# Fitting an antibody to gibberellin regulated protein

The site we are studying on gibberellin regulated protein, from a flowering plant, poses a mixed chemical problem. Aromatic side chains sit among lysines and polar loops, so a binder has to cover greasy surface without stranding charges or hydrogen-bonding groups.

The target sequence: MLSEKAKELENPSGPIHKEGGEGSLTIGQCPAACNVRCSATSHKKPCLFYCNYCCNKCLCVPSGTYGHKEECPCYNNWKTQEGGPKCP

The starting antibody Fv: VH: QVQLVQSGAEVKKPGASVKLSCKASGFIFTNSDISWVRQAPGQGLEWMGEILIPQGRINYAQKFQGRVTITADTSTSTAYMELSSLRSEDTAVYYCAREESPDYDDSSDYEPSLTPSWGQGTLVTVSS VL: DIQMTQSPSSLSASVGDKVTITCHASQGINDILAWYQQKPGKAPKPLIYAADNLESGVPSRFSGGGSGADYTLTISSLQPEDFATYYCQQLLGVSLTFGQGTKVEIK

The two are predicted to dock like this:
């Protein structure tokens, strides 16, 4: 409850956040985490490309195949020139 | 449209510091990753470090850890690189470079791109 | 850091020759690799991004290939303006390291 309470105060929106966040992965774990993240899309190549690029910098991939980006602020905050998301 | 305009050439003595600037225009600075790369005369390209402005993160090449400081001023859209304890082997052209890519979306025609844009380079000469 | 080993360090070729330059990464880099052309006194010019995608305005005689840890840049028919030094760069790691460069000279 303490880590969930701390996350709620720091980031009040979104679902229950698991422990892990920034730096929770090693670089070697990024491919497997990205395979899971990109498992539901028909456009796997661009998903895997950007997921691995972002994971290698942030050492974090959001849970599930969609959403939950608040778990990984570095991943979530990466924006393009249009102001949209860079990371899947 | 995209421009990275770097500060002018510098002449320094060994042991001094130099702070170079890279002023950005034609793109959203706060959504940018800015790298610094140098090239000594007759030598190859050497990555020094980067600032990931949206994330507020800075990464340095191990060789320069402790001597290089990279910063950014979002109010002026300017990135900076300071190199301390200069030696003659630090004589080089110093470049800033920016990554750019389109938005990620779940589209079949979307191709990844990490195309850097480069500044014109700044010559730093270190001599006694 | 991911080390990039580029070969050859230099080569001599004639106009019209096919030229192939290779880059080997010390680990897999998931196609997150760029190629640059540099002429003396100039900033590097991007040629290829994401291992095999041509930058805008780059002639179709340039192509990129490879996967995993091993990548190539190919110039199918060398032109006079292609005599330059070529660099690969990996963009996956924390440090975005370059290969040592390949100087392509006129024979």

All structures and binding changes here come from a computational model, and none is measured. HC and LC mark the antibody's heavy and light chains, each numbered sequentially, and residues without a prefix belong to the target. Each candidate is built on, and compared with, the best design so far, called the parent.

1. How does a candidate with HC N31Y and LC N30F fare? In the first loop of each chain, HC Asn31 lies against Lys79 and hydrogen-bonds to the Thr80 backbone, while LC Asn30 hydrogen-bonds to Asn52. It is predicted to fare far better and becomes the parent. HC Tyr31 spreads across Lys79, Thr80, Gln81 and Gly83, LC Phe30 covers Pro31 and Asn52, and LC Asp31 gains a salt bridge to Lys45. The rings probably bury enough surface to repay the lost hydrogen bonds, though neither can be credited alone.

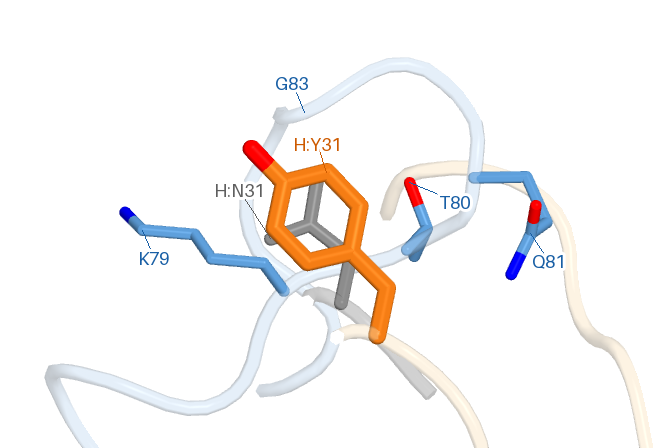
HC N31Y beside Lys79, Thr80, Gln81 and Gly83, with the old side chain gray, the new one orange and target residues blue. Throughout, dashed lines are the polar contacts of just the one model drawn; the discussion ignores those that don't recur across predictions.

2. Do HC E50V, HC L114M and LC L92F disrupt association? HC Glu50 pairs with Lys57, HC Leu114 rests on Phe49 and Tyr53, and LC Leu92 meets Asn52 and Asn56. Yes, predicted association suffers badly. The methionine and phenylalanine keep their predecessors' partners, but HC Val50 has no steady contact, and HC Asp33 loses a salt bridge to Lys86. Leaving Lys57 uncovered may contribute.

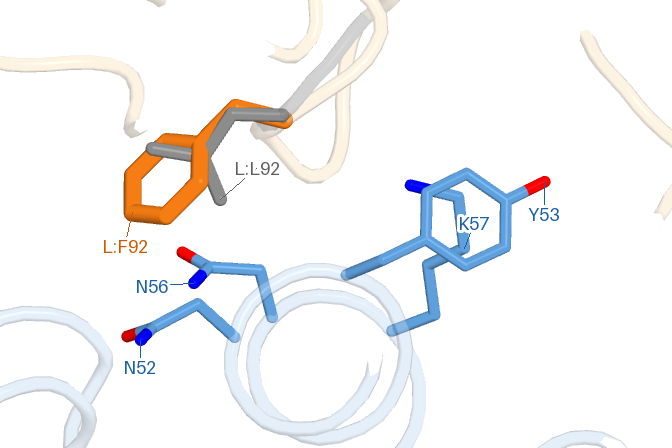
LC L92F with Asn52, Tyr53, Asn56 and Lys57.

3. Are HC S108G, LC F30L and LC I32Y tolerated? HC Ser108 makes a backbone hydrogen bond to His43, LC Phe30 covers Pro31 and Asn52, and LC Ile32 sits on Phe49 and Tyr53. No, much of the predicted affinity is lost. The glycine loses its contact and the leucine only grazes Pro31. LC Tyr32 adds hydrogen bonds to the helix backbone, but its bulk may unsettle the fit, since HC Tyr104 lets go of Cys47 and Pro85.

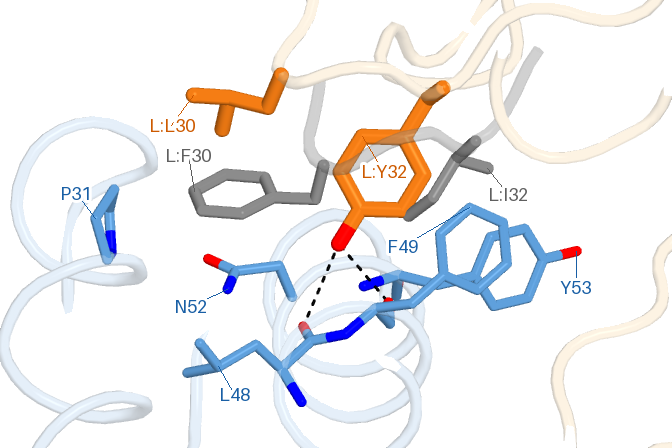
LC I32Y and F30L with Pro31, Leu48, Phe49, Asn52 and Tyr53.

4. Would HC E111Q, LC I32D and LC G93S change binding? HC Glu111 brushes Lys45 and Tyr50, LC Ile32 contacts Phe49 and Tyr53, and the LC Gly93 backbone bonds to Lys57. Yes, modelled binding is far weaker. The model cannot place this antibody reliably, so there are no new contacts to read. Burying a carboxylate against two aromatic rings is one plausible cost.

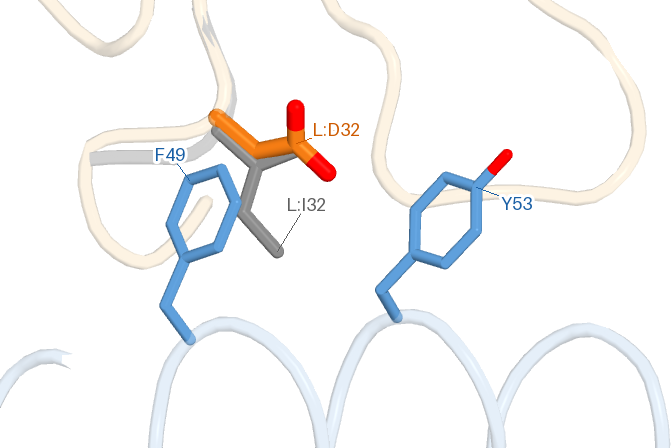
LC I32D with Phe49 and Tyr53.

5. Do HC S101T and HC D109N raise binding? Both are in the long third HC loop, where HC Ser101 skims Tyr50, Thr80 and Lys86, and HC Asp109 skims His43. They don't; predicted binding is flat, and the parent stays. The threonine remains peripheral and the asparagine has no steady partner, so these conservative changes probably have little to disturb.

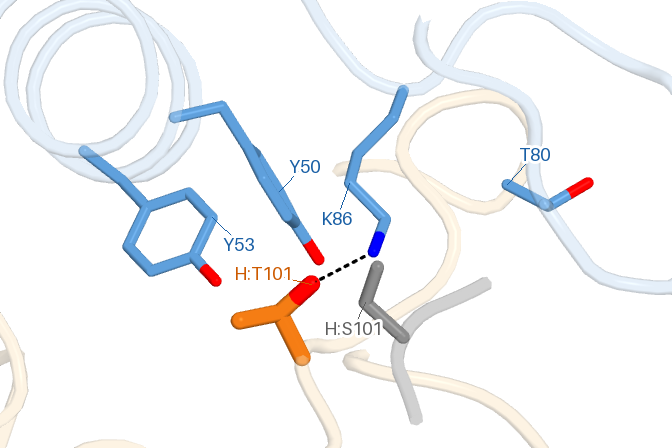
HC S101T with Tyr50, Tyr53, Thr80 and Lys86.

6. Should a candidate with HC S101D, HC L114T and LC D31E bind worse? HC Ser101 makes only glancing contacts, HC Leu114 lies on Phe49 and Tyr53, and LC Asp31 pairs with Lys45. Yes, it is expected to bind worse. HC Asp101 gains bonds to Lys86 and Gln81, and LC Glu31 keeps its salt bridge, but HC Thr114 loses contact. Hydrogen bonds to Thr80, Pro85 and Lys57 also vanish, perhaps outweighing the gains.

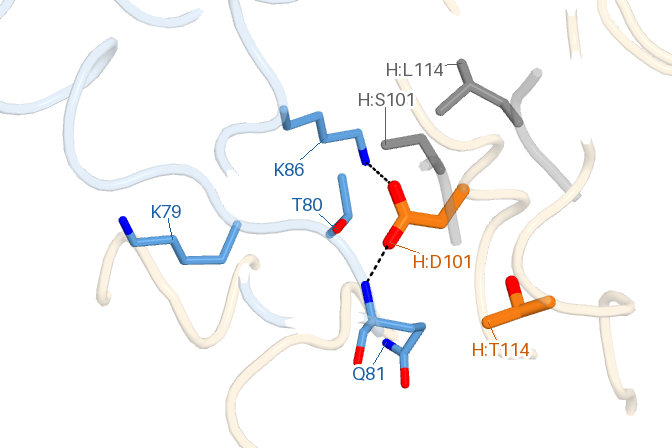
HC S101D and L114T with Lys79, Thr80, Gln81 and Lys86, the old binder overlaid on the new pose.

7. How do HC E50Y, HC Y104W and HC L114K fare? HC Glu50 pairs with Lys57, HC Leu114 covers Phe49 and Tyr53, and HC Tyr104 nestles among Cys47, Tyr50, Lys86 and Pro88, its backbone bonded to Pro85. They fare about equally in the model, so the parent stays. HC Tyr50 lies along Lys57, which also gains LC backbone bonds, and HC Trp104 fills much the same niche. HC Lys114 leaves the aromatic patch. Apparently neither the Lys57 salt bridge nor that leucine is indispensable.

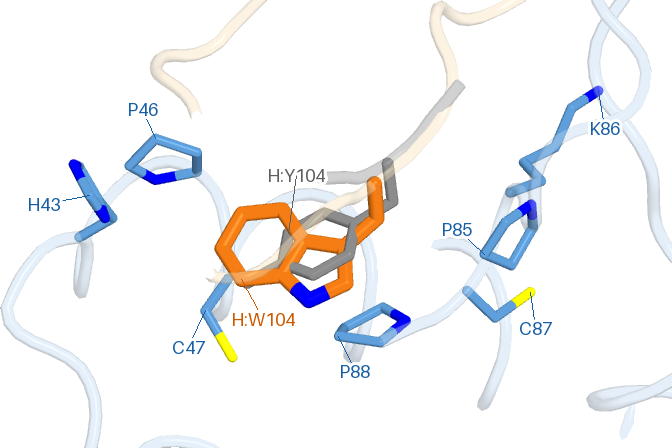
HC Y104W with His43, Pro46, Cys47, Pro85, Lys86, Cys87 and Pro88.

8. Do HC I28T, HC Q55L and LC F30L disrupt association? HC Ile28 holds Gln81, HC Gln55 bonds to the Cys74 backbone and touches Trp78, and LC Phe30 covers Pro31 and Asn52. No, predicted association is essentially unaffected, and the parent stays. HC Leu55 adds Asn77 to its neighbours, while the threonine loosens from Gln81 and LC Leu30 keeps only Asn52. Gains and losses may cancel. The result also suggests that LC F30L alone does not explain candidate 3.

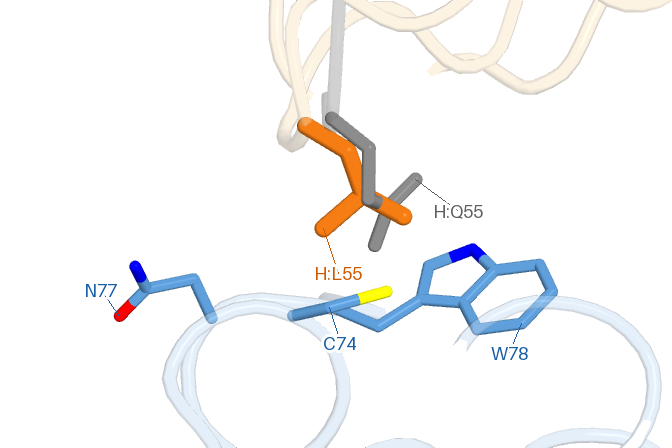
HC Q55L with Cys74, Asn77 and Trp78.

9. Are LC F30S, LC I32V and LC G93N tolerated? The old residues meet Pro31 and Asn52, Phe49 and Tyr53, and Lys57, respectively. No, predicted affinity falls sharply. LC Ser30 scarcely reaches Pro31, LC Val32 keeps only Phe49, and LC Asn93 loses the backbone bond to Lys57. The light chain's hold probably thins in too many places at once.

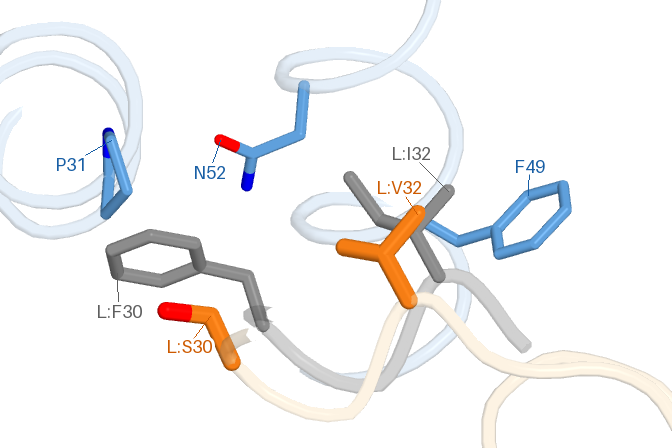
LC F30S and I32V with Pro31, Phe49 and Asn52, the old binder overlaid on the new pose.

10. Would HC E100F and LC A50S change binding? HC Glu100 leans on Gln81, and LC Ala50 on Phe49. Yes, modelled binding is weaker. Both replacements keep those partners, so their own contacts don't explain the drop. Elsewhere HC Tyr31 loses Thr80 and HC Asp33 loses Lys86, but that also happens harmlessly in candidate 5.

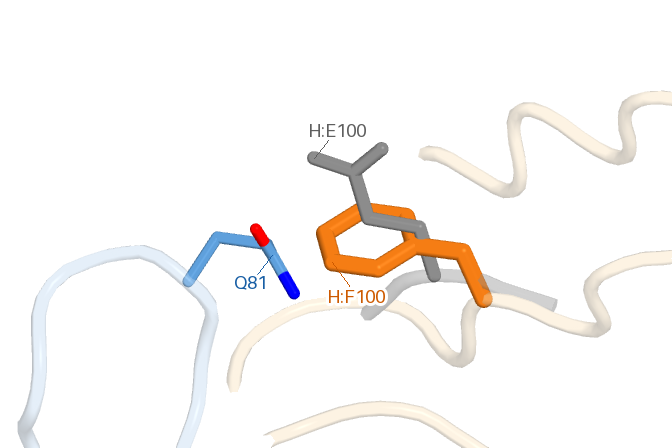
HC E100F with Gln81.

11. Do HC S32D, HC Y104L and LC A50F raise binding? HC Ser32 hydrogen-bonds to Gln81, HC Tyr104 fills its niche between Cys47 and Pro88, and LC Ala50 touches Phe49. They don't; they greatly lower predicted binding. The aspartate keeps its bond, but HC Leu104 retains only Tyr50, while LC Phe50 extends to Lys45 and Pro46 and the pose shifts. An underfilled niche and extra bulk beside Phe49 could both be responsible.

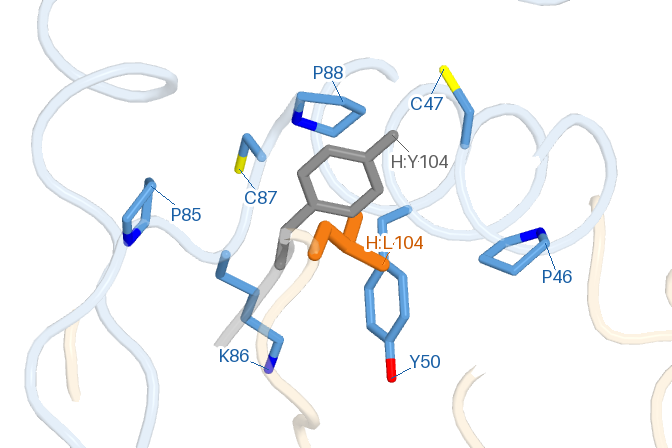
HC Y104L with Pro46, Cys47, Tyr50, Pro85, Lys86, Cys87 and Pro88.

12. Should HC P54I with HC Q55L bind worse? In the second HC loop, HC Pro54 has no steady partner and HC Gln55 meets Cys74 and Trp78. No, the pair is expected to bind better and becomes the parent. HC Ile54 reaches Trp78, HC Leu55 covers Cys74, Asn77 and Trp78, and HC Asp109 gains a hydrogen bond to His43. Nonpolar cover probably suits the tryptophan. HC Q55L also appears in the neutral candidate 8, but with different companions, so the credit remains shared.

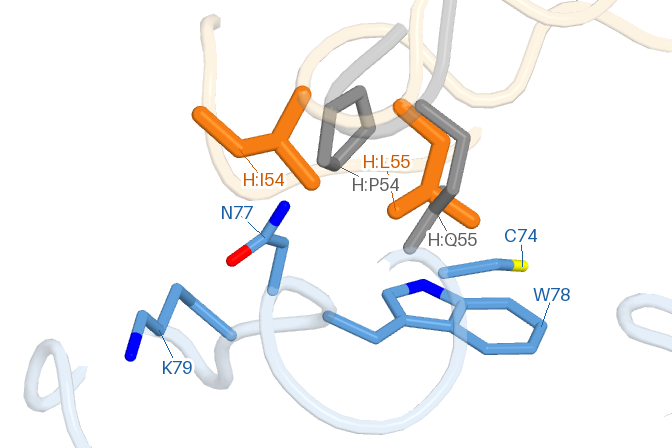
HC Q55L and P54I with Cys74, Asn77, Trp78 and Lys79.

13. How do HC F27W and LC L92A fare? HC Phe27 rests on Gln81, and LC Leu92 on Asn52 and Asn56. They are predicted to fare about equally, leaving the parent in place. The tryptophan and neighbouring HC Ile28 draw away from Gln81, while LC Ala92 trades packing for a backbone bond to Asn56. New contacts from the third HC loop may compensate.

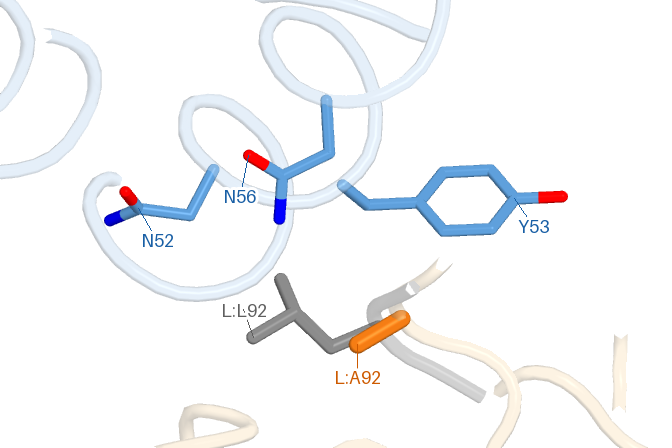
LC L92A with Asn52, Tyr53 and Asn56.

14. Do HC L55F, HC P102E and HC Y110P disrupt association? HC Leu55 covers Cys74, Asn77 and Trp78, HC Pro102 grazes Tyr50, Thr80 and Glu82, and HC Tyr110 grazes Pro46. No, predicted association improves, making this the parent. HC Phe55 keeps the same partners and HC Glu102 stays peripheral, while HC Pro110 settles against His43 and Pro46. Nearby, HC Glu111 gains a backbone bond to Tyr50 and HC Pro112 reaches Pro46. The new proline may shape the loop favorably, though it is not tested alone.

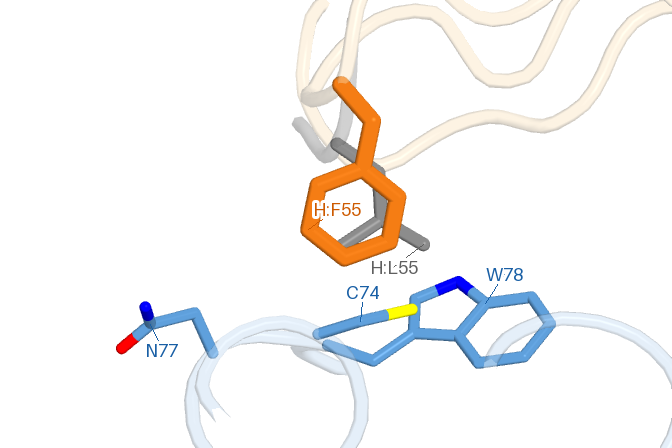
HC L55F with Cys74, Asn77 and Trp78.

15. Are HC S113Y and LC D52N tolerated? HC Ser113 bonds to Tyr50 through its backbone, and LC Asp52 pairs with Lys45. Yes, predicted affinity is about unchanged, and the parent stays. The tyrosine keeps the backbone bond, while the asparagine loses contact. That salt bridge may be expendable because LC Asp31 also serves Lys45.

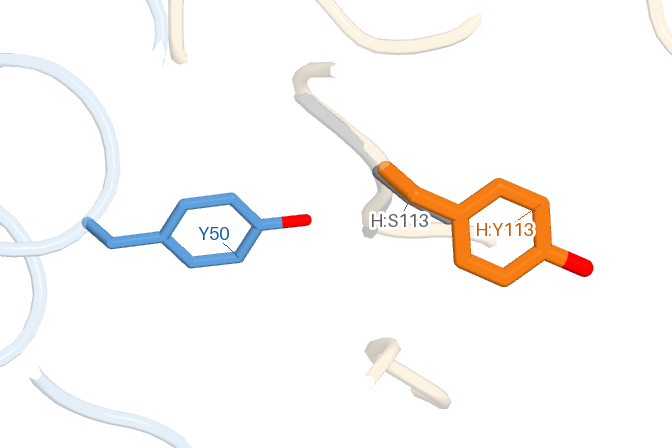
HC S113Y with Tyr50.

16. Would HC E111S, LC F30N and LC L92N change binding? The HC Glu111 backbone bonds to Tyr50, LC Phe30 covers Pro31 and Asn52, and LC Leu92 meets Asn52 and Asn56. Yes, modelled binding is far weaker. HC Ser111 loses contact, LC Asn30 keeps only Pro31, and LC Asn92 makes just a backbone bond to Asn56. Since alanine at LC 92 is tolerated in candidate 13, reversing the LC 30 substitution and loosening the HC loop are the likelier causes.

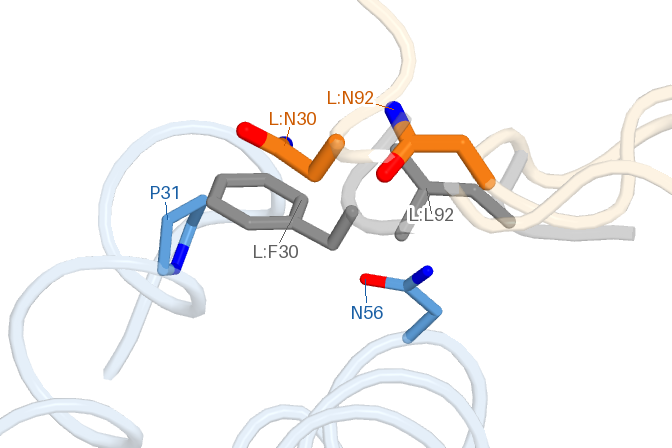
LC F30N and L92N with Pro31 and Asn56, the old binder overlaid on the new pose.

Candidate 14 is the best overall, with a confidently modelled interface and far better predicted binding than the start. It carries HC N31Y, P54I, Q55F, P102E and Y110P, plus LC N30F.

Its sequence: VH: QVQLVQSGAEVKKPGASVKLSCKASGFIFTYSDISWVRQAPGQGLEWMGEILIIFGRINYAQKFQGRVTITADTSTSTAYMELSSLRSEDTAVYYCAREESEDYDDSSDPEPSLTPSWGQGTLVTVSS VL: DIQMTQSPSSLSASVGDKVTITCHASQGIFDILAWYQQKPGKAPKPLIYAADNLESGVPSRFSGGGSGADYTLTISSLQPEDFATYYCQQLLGVSLTFGQGTKVEIK

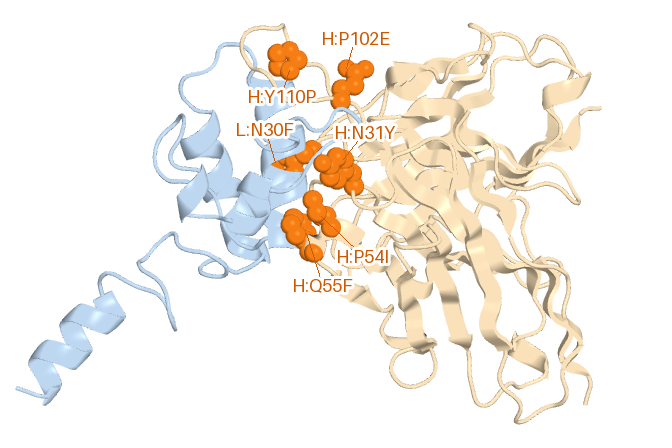
The final complex, with the target pale blue, the binder pale orange and side chains that differ from the start as orange spheres.

So what does this target want? The predictions favor broad, well-fitted nonpolar cover: aromatics at HC 31 over the Lys79 loop and HC 104 between Cys47 and Pro88, a ring or possibly leucine at LC 30 by Asn52, and hydrophobic side chains at HC 54 and 55 around Trp78 and Lys79. They also favor proline at HC 110 against His43 and Pro46. Acidic residues meet Lys45, Lys57 and Lys86, although individual salt bridges appear negotiable.

The predictions argue for keeping LC Ile32 on Phe49 and Tyr53, LC Gly93 by Lys57, a small LC Ala50, and HC Glu111, since every candidate altering one of them loses ground. They disfavor small polar residues at LC 30, shrinking HC 104, and leaving Lys57 uncovered. Because substitutions always come in groups, these are tendencies, with no single position's effect isolated.